# Designing a minibinder against the Haemophilus influenzae TusC homolog

The target was the protein TusC homolog from Haemophilus influenzae.

Target sequence: MKIAFLFRTSPHGTSISREGLDAILAATAFCEPNDIGIFFIDDGVLNLIDNQQPEIIQQKDFIRTFKLLDLYDVEQRFICTASLQKFKLDNRELILSCEKIDRSLLLEKLNQAGKLFTF

Starting binder sequence: GREEVLSLLKELAEILGIDPEKAEKIVDRLEKASPTAFTMMAYFLLGMKKGVTQEQLADVKDDPEKVLEFARKAAQ

Predicted starting complex, target first:
């Protein structure tokens, strides 16, 4: 994989996750979808959980969510198992399906990427 | 706005040898067409095309004209 996008911070109270989604969608204009990998670790796993504040989230989730990545054929998506367990989310349905992998394997895949962008 | 960011991205694309028509696709995929969004896209494009690091752009962060000048030097 040529480009990795790593999400490691919570979406709450910042625009960083939205900027990361912008970057991924822009990358689909320059790269084959198979060259792109998306990674969620630590607090970043919260980006894939339905928000419990539906009024605000309904406006954002309806218009612009990580679910859009299915439309752009970005299929290499990974999420840290230990990070999900830390938040007791290991059985929770994610808004975007991801391969659940160990932290060590996730970091190994990131190290093999040609370019890494973190959020 | 959108028109300003689009113009900046088209100029950046020309500097980097990228089809300027891709600038419109990029702007349409941004949540907000802002100077911050332009800087993020410039970091992405310069990182991809020229291996520029985030530290190398730190001094020009939210100044679109300085970002373009940096890109011209990197393209030489």
């Amino acid at each position: 994989m040529k480009i990795a996008f790593l999400f490691r911070t919570s979406p709450h109270g910042t625009s960083i996750s939205r900027e990361g989604l912008d970057a991924i969608l822009a990358a689909t204009a320059f790269c084959e979808p198979n060259d792109i990998g998306i990674f969620f670790i630590d607090d970043g796993v919260l980006n894939l959980i339905d928000n419990q504040q539906p009024e605000i989230i309904q406006q954002k989730d309806f218009i612009r969510t990580f679910k859009l990545l299915d439309l752009y054929d970005v299929e290499q998506r990974f999420i840290c198992t230990a990070s999900l367990q830390k938040f007791k989310l290991d059985n929770r349905e994610l808004i975007l399906s991801c391969e659940k992998i160990d932290r060590s394997l996730l970091l190994e895949k990131l190290n093999q990427a040609g370019k890494l962008f973190t959020f | 706005g959108r028109e300003e960011v689009l113009s900046l991205l088209k100029e950046l694309a020309e500097i980097l040898g990228i089809d300027p028509e891709k600038a419109e696709k990029i702007v349409d995929r941004l949540e907000k067409a802002s100077p911050t969004a332009f800087t993020m896209m410039a970091y992405f494009l310069l990182g991809m095309k020229k291996g520029v690091t985030q530290e190398q752009l730190a001094d020009v962060k939210d100044d679109p004209e300085k970002v373009l000048e940096f890109a011209r030097k990197a393209a030489q």

All structures and outcomes here were computed rather than measured, with the effect of each substitution inferred from the predicted interface.

## Helix 2 and the surface around target F30

The first candidate, E31Q + M48I, was predicted to bind about as well as the starting design, which remained the reference. Binder E31 had formed a salt bridge with target R18, whereas the neutral Q31 hydrogen-bonded to R18 and, through its backbone, to target D22. In helix 3, M48 had rested against target I3 and K115, and I48 lay against target F117 instead. Both substitutions exchanged contacts without an evident net gain.

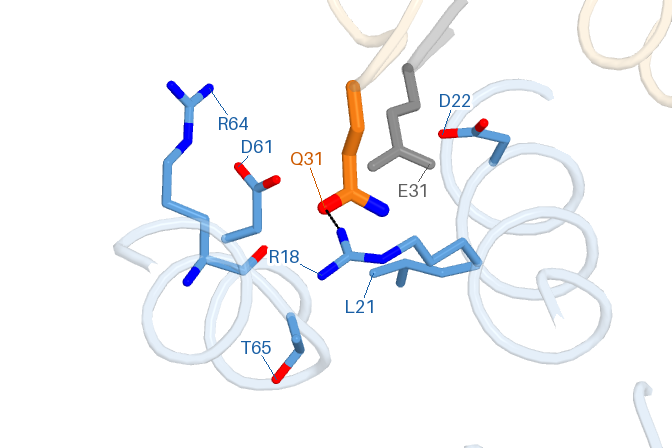
E31Q near target R18, D22 and R64, with the old side chain in gray, the new one in orange and target residues in blue. Only one of the repeated predictions is pictured each time, with dashes for its possible hydrogen bonds; the discussion ignores those that don't recur across predictions.

With E31R, the prediction was that binding was probably worse. The substitution reversed the charge that had paired with target R18, so repulsion was a plausible cause, but the modelled placement was too uncertain to show what the arginine did.

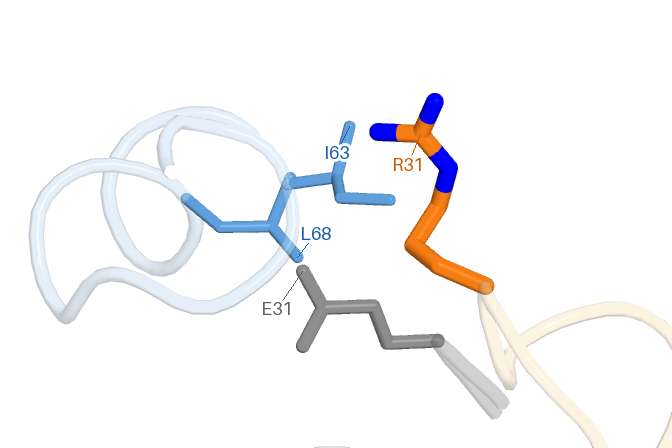
E31R with target I63 and L68, the old binder overlaid on the new pose.

K22E + P35L left predicted binding about the same and was not kept. Binder K22 had leaned on target F30, while P35, in a loop, had no consistent partner. Neither new side chain could be placed reliably, so the contacts offered no explanation.

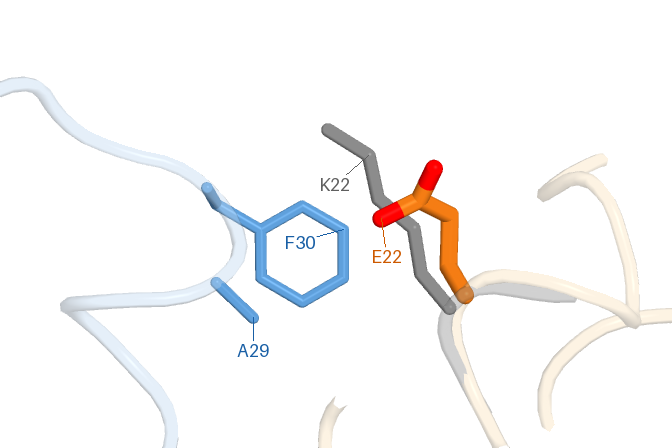
K22E beside target A29 and F30.

The candidate I18F + M41V was predicted to bind far better and became the reference. Both positions kept their partners: binder loop residue 18 lay against target F30, and residue 41 in helix 3 against target A26. Phenylalanine offers a broad aromatic surface to another ring, and valine is shorter and less flexible than methionine. Either could have improved the fit, but this candidate did not separate them.

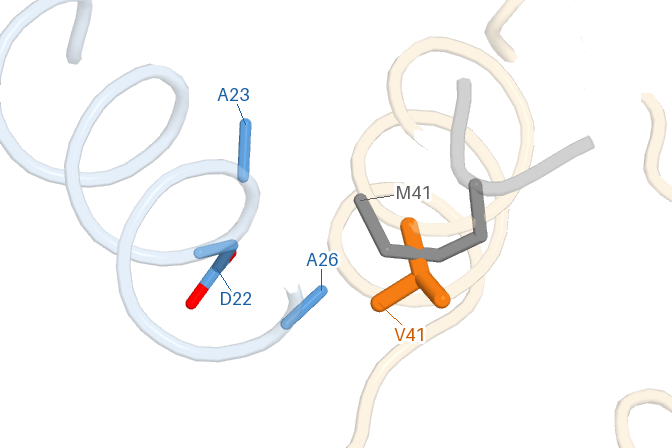
M41V facing target D22, A23 and A26.

Predicted binding was worse for F18I + K73R. Binder I18 still touched target F30, and position 73, in helix 5, made no lasting target contact with either side chain. The loss therefore more likely came from removing the aromatic ring, although an indirect effect of R73 could not be excluded. Elsewhere, binder R29 lost its hydrogen bond to the backbone of target T28.

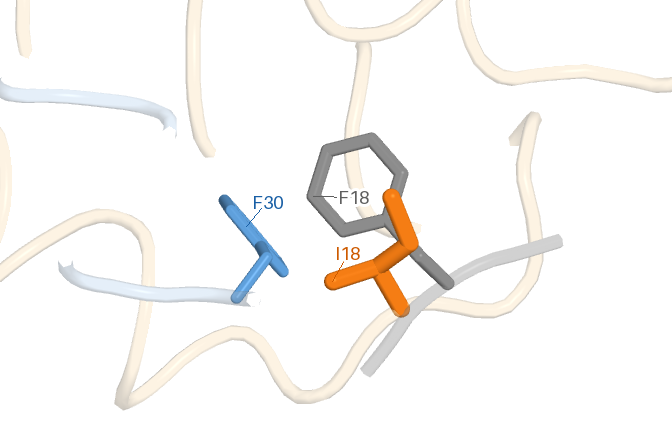
F18I next to target F30.

K22Y was predicted to bind worse than the reference. Binder K22 had done two jobs, lying against target F30 and donating a hydrogen bond to the backbone of target A29. Lysine suits this arrangement because its flexible hydrocarbon chain ends in an amino group. Tyrosine kept only the F30 contact, and a new bond from binder K25 to the A29 backbone apparently did not compensate.

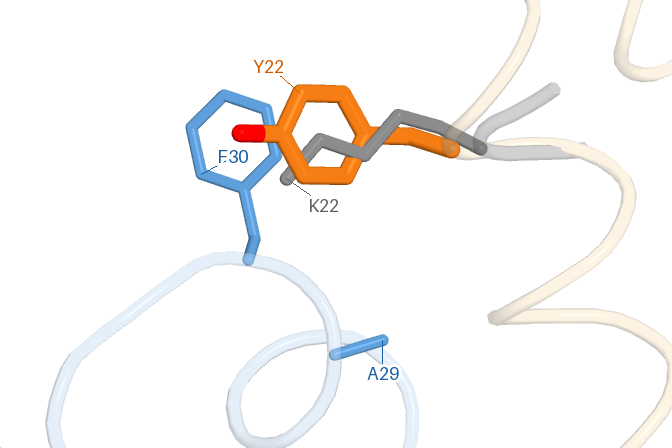
K22Y alongside target A29 and F30.

For E31P + G47M, predicted binding was essentially unchanged, and the reference stood. Binder P31 gave up salt bridges with target R18 and R64 for packing against target L25 and T65, suggesting that those charge pairs were replaceable. M47 reached target F117, which glycine had only grazed, but binder F44 and M48 lost their own contacts with that ring.

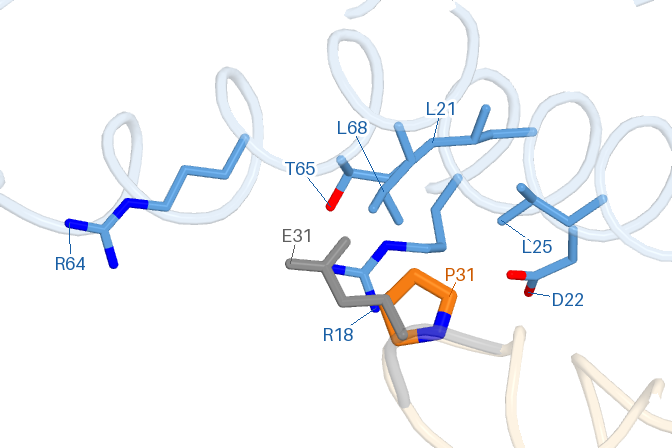
E31P among target R18, L25, R64 and T65.

K22E, this time alone, gave worse predicted binding. Like tyrosine, glutamate stayed against target F30 but lost the bond to the backbone of target A29, as expected of a carboxylate that cannot donate to a carbonyl. Binder K25 again took up that bond. The earlier neutral result had involved a different reference, a second substitution and an uncertain pose, so this was the cleaner comparison.

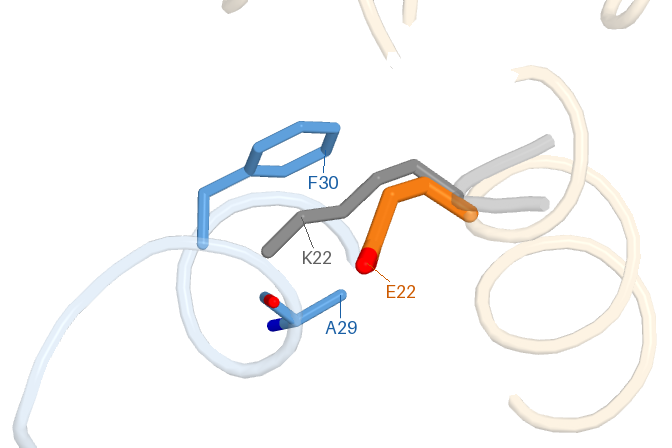
K22E shown with target A29 and F30.

The pair R29T + L30N was predicted to bind worse. Binder R29 had hydrogen-bonded to both the side chain and backbone of target T28 while lying against target A29 and Y72, and the much shorter threonine merely brushed Y72. L30N traded packing against target D22 for a hydrogen bond to target R64. Losing the reach of arginine was a plausible cost, but the two effects could not be separated.

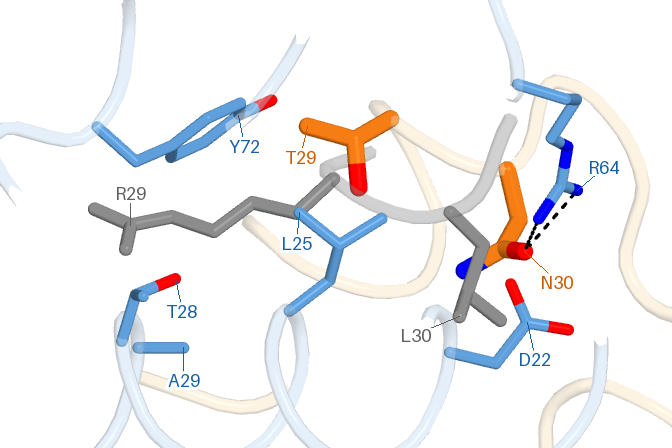
R29T + L30N with target D22, T28, A29, R64 and Y72.

## Helices 2 and 3, from target A29 to the F117 strand

K22H + M40G was predicted to bind better, and both substitutions passed into the reference. Binder H22 retained the contact with target F30 but not the backbone bond to target A29. In helix 3, M40 had pressed against target E19 and D22, whereas G40 scarcely reached the target. Binder T39 now met target E19, and binder Q54 bonded to the backbone of target T118. Removing a bulky side chain may have let the helix settle more favorably, though this candidate alone could not assign the gain.

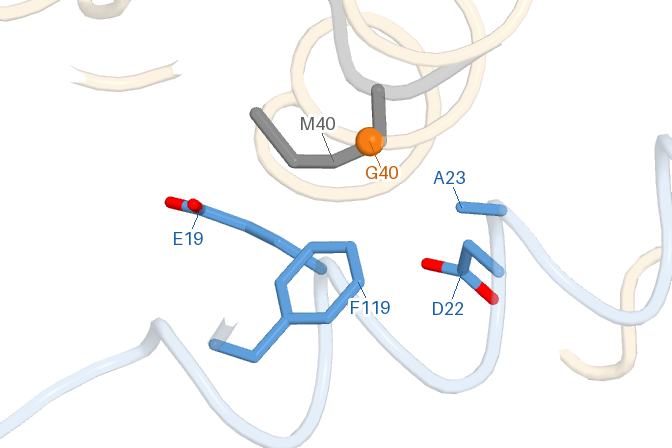
M40G opposite target E19, D22, A23 and F119.

With E31Q + G40M, predicted binding became far worse. Binder E31 had touched target L68 in this reference, while Q31 made hydrogen bonds to target D22, T65 and the backbone of R18. The restored M40 lay against target E19 and F119, but binder T39 lost target E19 and binder I26 lost target F30. Since E31Q had appeared in a neutral pair earlier, bulk at position 40 was the likelier cause. New contacts at the substituted positions did not guarantee a better interface.

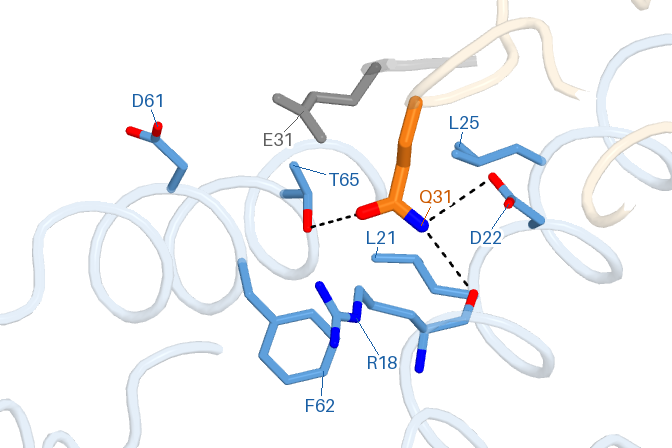
E31Q surrounded by target R18, L21, D22 and T65.

T36I + M48I made no appreciable difference to predicted binding and was set aside. Binder I36 packed against target S15 and R18, which threonine had only skimmed. I48 kept target F117 but let go of target I3, which binder F44 picked up. These gains and losses may have balanced.

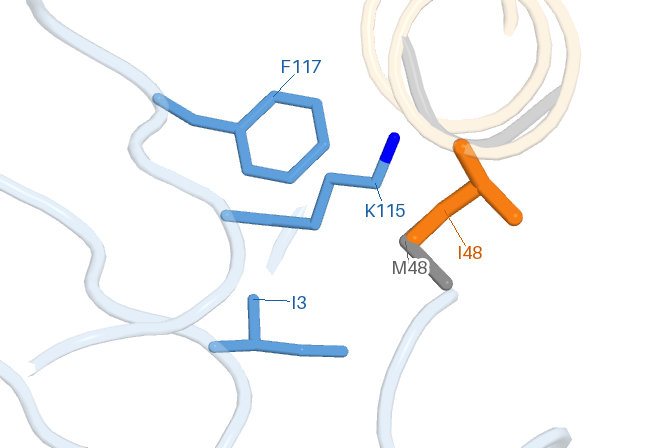
M48I near target I3, K115 and F117.

The Y43R candidate was predicted to bind about as well as the reference and did not replace it. Binder Y43 had contacted target F117 and F119 and hydrogen-bonded to the backbone of target T118. Arginine preserved that bond and the F119 contact, and it formed a salt bridge with target E19 as binder K61 lost its own. Binder L57 meanwhile reached F117, so the same target groups remained engaged by different partners.

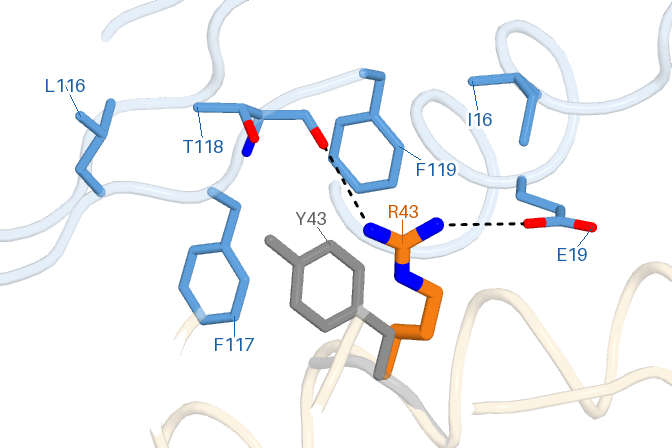
Y43R with target E19, F117, T118 and F119.

H22K was predicted to bind better and became the reference. Histidine had only packed against target F30, whereas lysine also recovered the hydrogen bond to the backbone of target A29. Tyrosine, glutamate and histidine had all lacked this bond, supporting the inference that it mattered. The new reference also differed only by M40G from the one preceding K22H + M40G, which identified glycine as the source of that earlier gain.

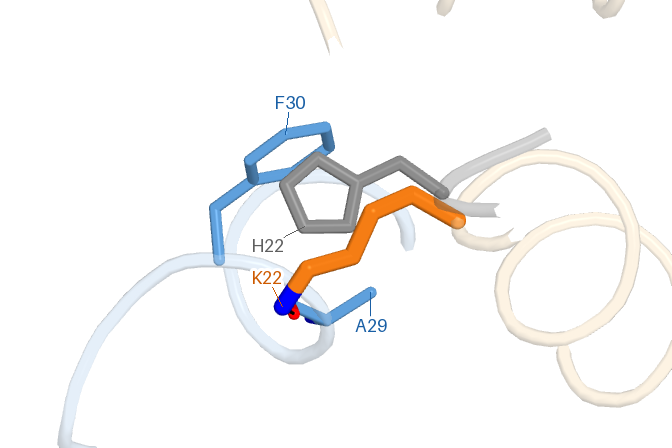
H22K beside target A29 and F30.

## Target E19 and the neighboring helix and strand surfaces

For K61M, predicted binding was far worse. Binder K61, in a loop, had formed a salt bridge with target E19, and the uncharged methionine found no stable partner. Binder Y43 also lost target F117 and its bond to the backbone of target T118. A positive partner for E19 therefore seemed important in this background, since the K61 bridge had been dispensable when R43 supplied another.

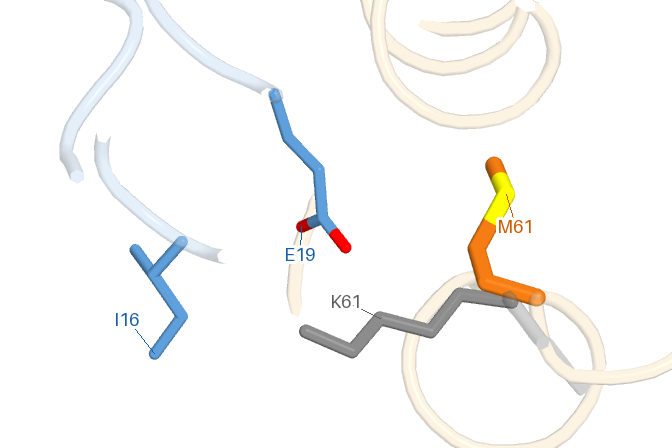
K61M near target I16 and E19.

The combination F44K + K61S was predicted to bind far worse. Binder F44 had occupied a nonpolar pocket lined by target F5, A23, A26, A27, F30 and F117, where burying a lysine would be costly. Serine also could not replace the charge that K61 had offered target E19. Either change could have been responsible, and the candidate had no dependable pose from which to read new contacts.

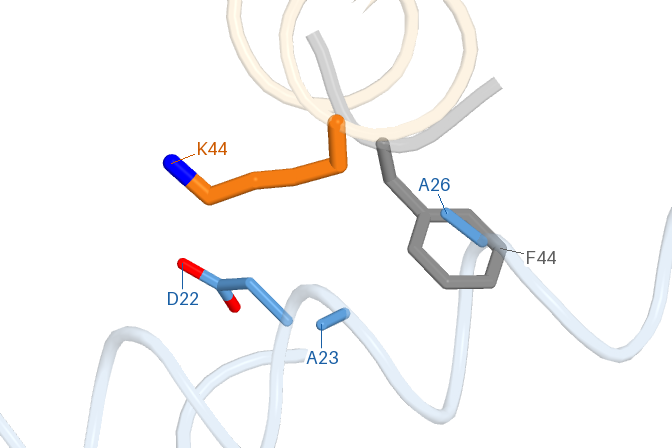
F44K with target D22, A23 and A26, the old binder superimposed on the new pose.

A33N left predicted binding roughly level and was not carried forward. Binder A33, in helix 2, had been at the very edge of contact with target D22, L25, T65 and L68, and asparagine made no persistent contact. This position appeared to contribute little directly.

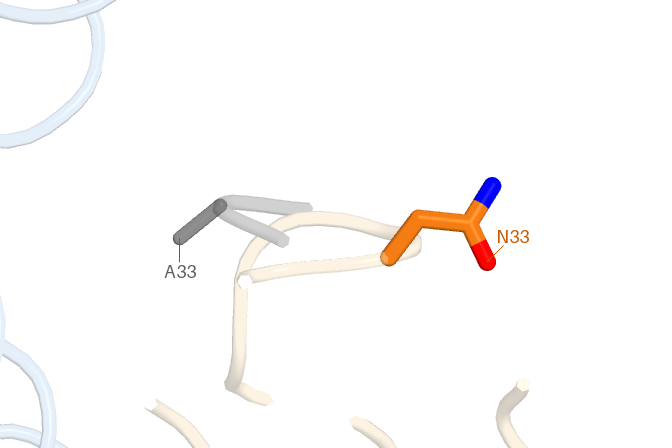
A33N with the old binder overlaid on the new pose and no target residue close enough to be drawn.

L30Q + A33H led to worse predicted binding. Binder L30 had rested on target D22 and L25, but glutamine kept only D22, and H33 did not engage the target consistently. Losing the nonpolar contact between the two leucines was a reasonable explanation. Both polar replacements of L30 had come with another substitution, however, so neither isolated its role.

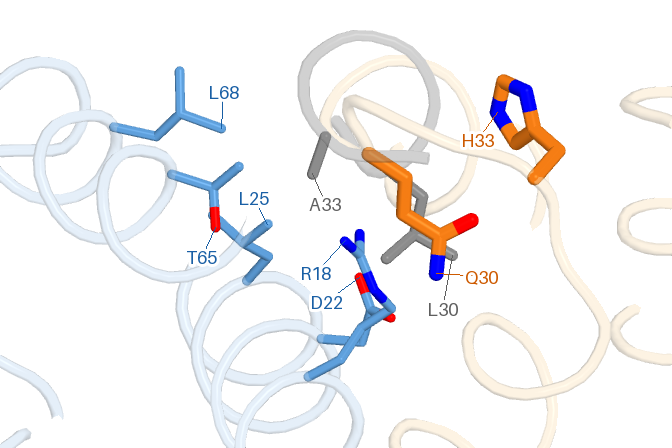
L30Q + A33H near target D22, L25, T65 and L68.

Y43W was predicted to bind far worse than the reference. Binder W43 kept target F119 and hydrogen-bonded to target E19, but lost target F117 and the backbone bond to target T118. Binder F44 also lost target F5. Arginine had given up F117 without penalty while keeping the T118 bond, so the missing bond, or disturbance of neighbors by the larger ring, was the more plausible cause.

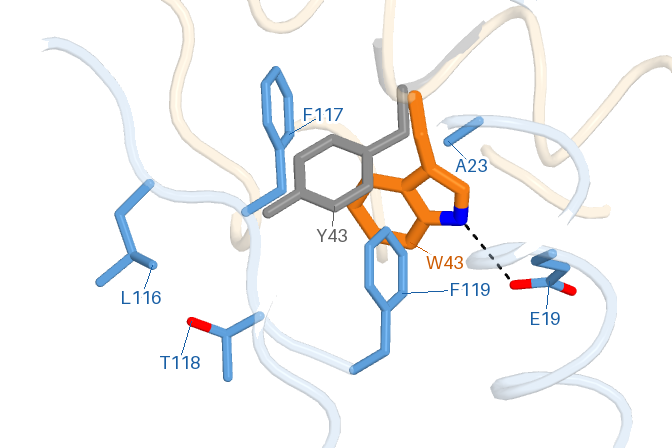
Y43W among target E19, F117, T118 and F119.

## What the target wants from a binder

The best design was the reference established by H22K. It differed from the start by I18F + M40G + M41V and was predicted to bind far better, with a confidently modelled interface.

Final binder sequence: GREEVLSLLKELAEILGFDPEKAEKIVDRLEKASPTAFTGVAYFLLGMKKGVTQEQLADVKDDPEKVLEFARKAAQ

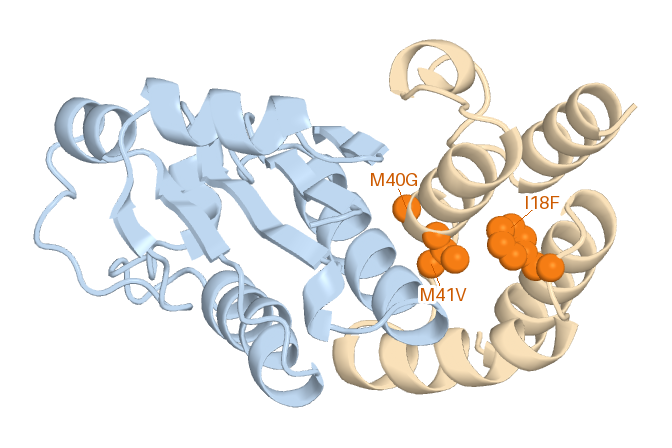
The whole final complex, with the target in pale blue, the binder in pale orange and side chains that differ from the start as orange spheres.

The predictions favored a nonpolar center, with binder F44 in the pocket between the target's helix and strands, and binder F18, I26 and L45 gathered around target F30. An aromatic ring appeared preferable at binder position 18, and glycine was favored over methionine at 40. Binder V41 sat against target A26, although its separate contribution was never established.

Around that center, the predictions favored well-placed polar groups: lysine at binder position 22 for the backbone of target A29, tyrosine or arginine at 43 for the backbone of target T118, and a positive charge for target E19, supplied by binder K61. Binder R29 and L30 were best retained together, while positions 31, 33, 36, 47 and 48 tolerated some changes.

The predictions argued against tryptophan at binder position 43, against tyrosine, glutamate or histidine at 22, and against leaving target E19 without a charged partner. With less certainty, they also disfavored a charge at binder position 44, polar residues at 30 and arginine at 31.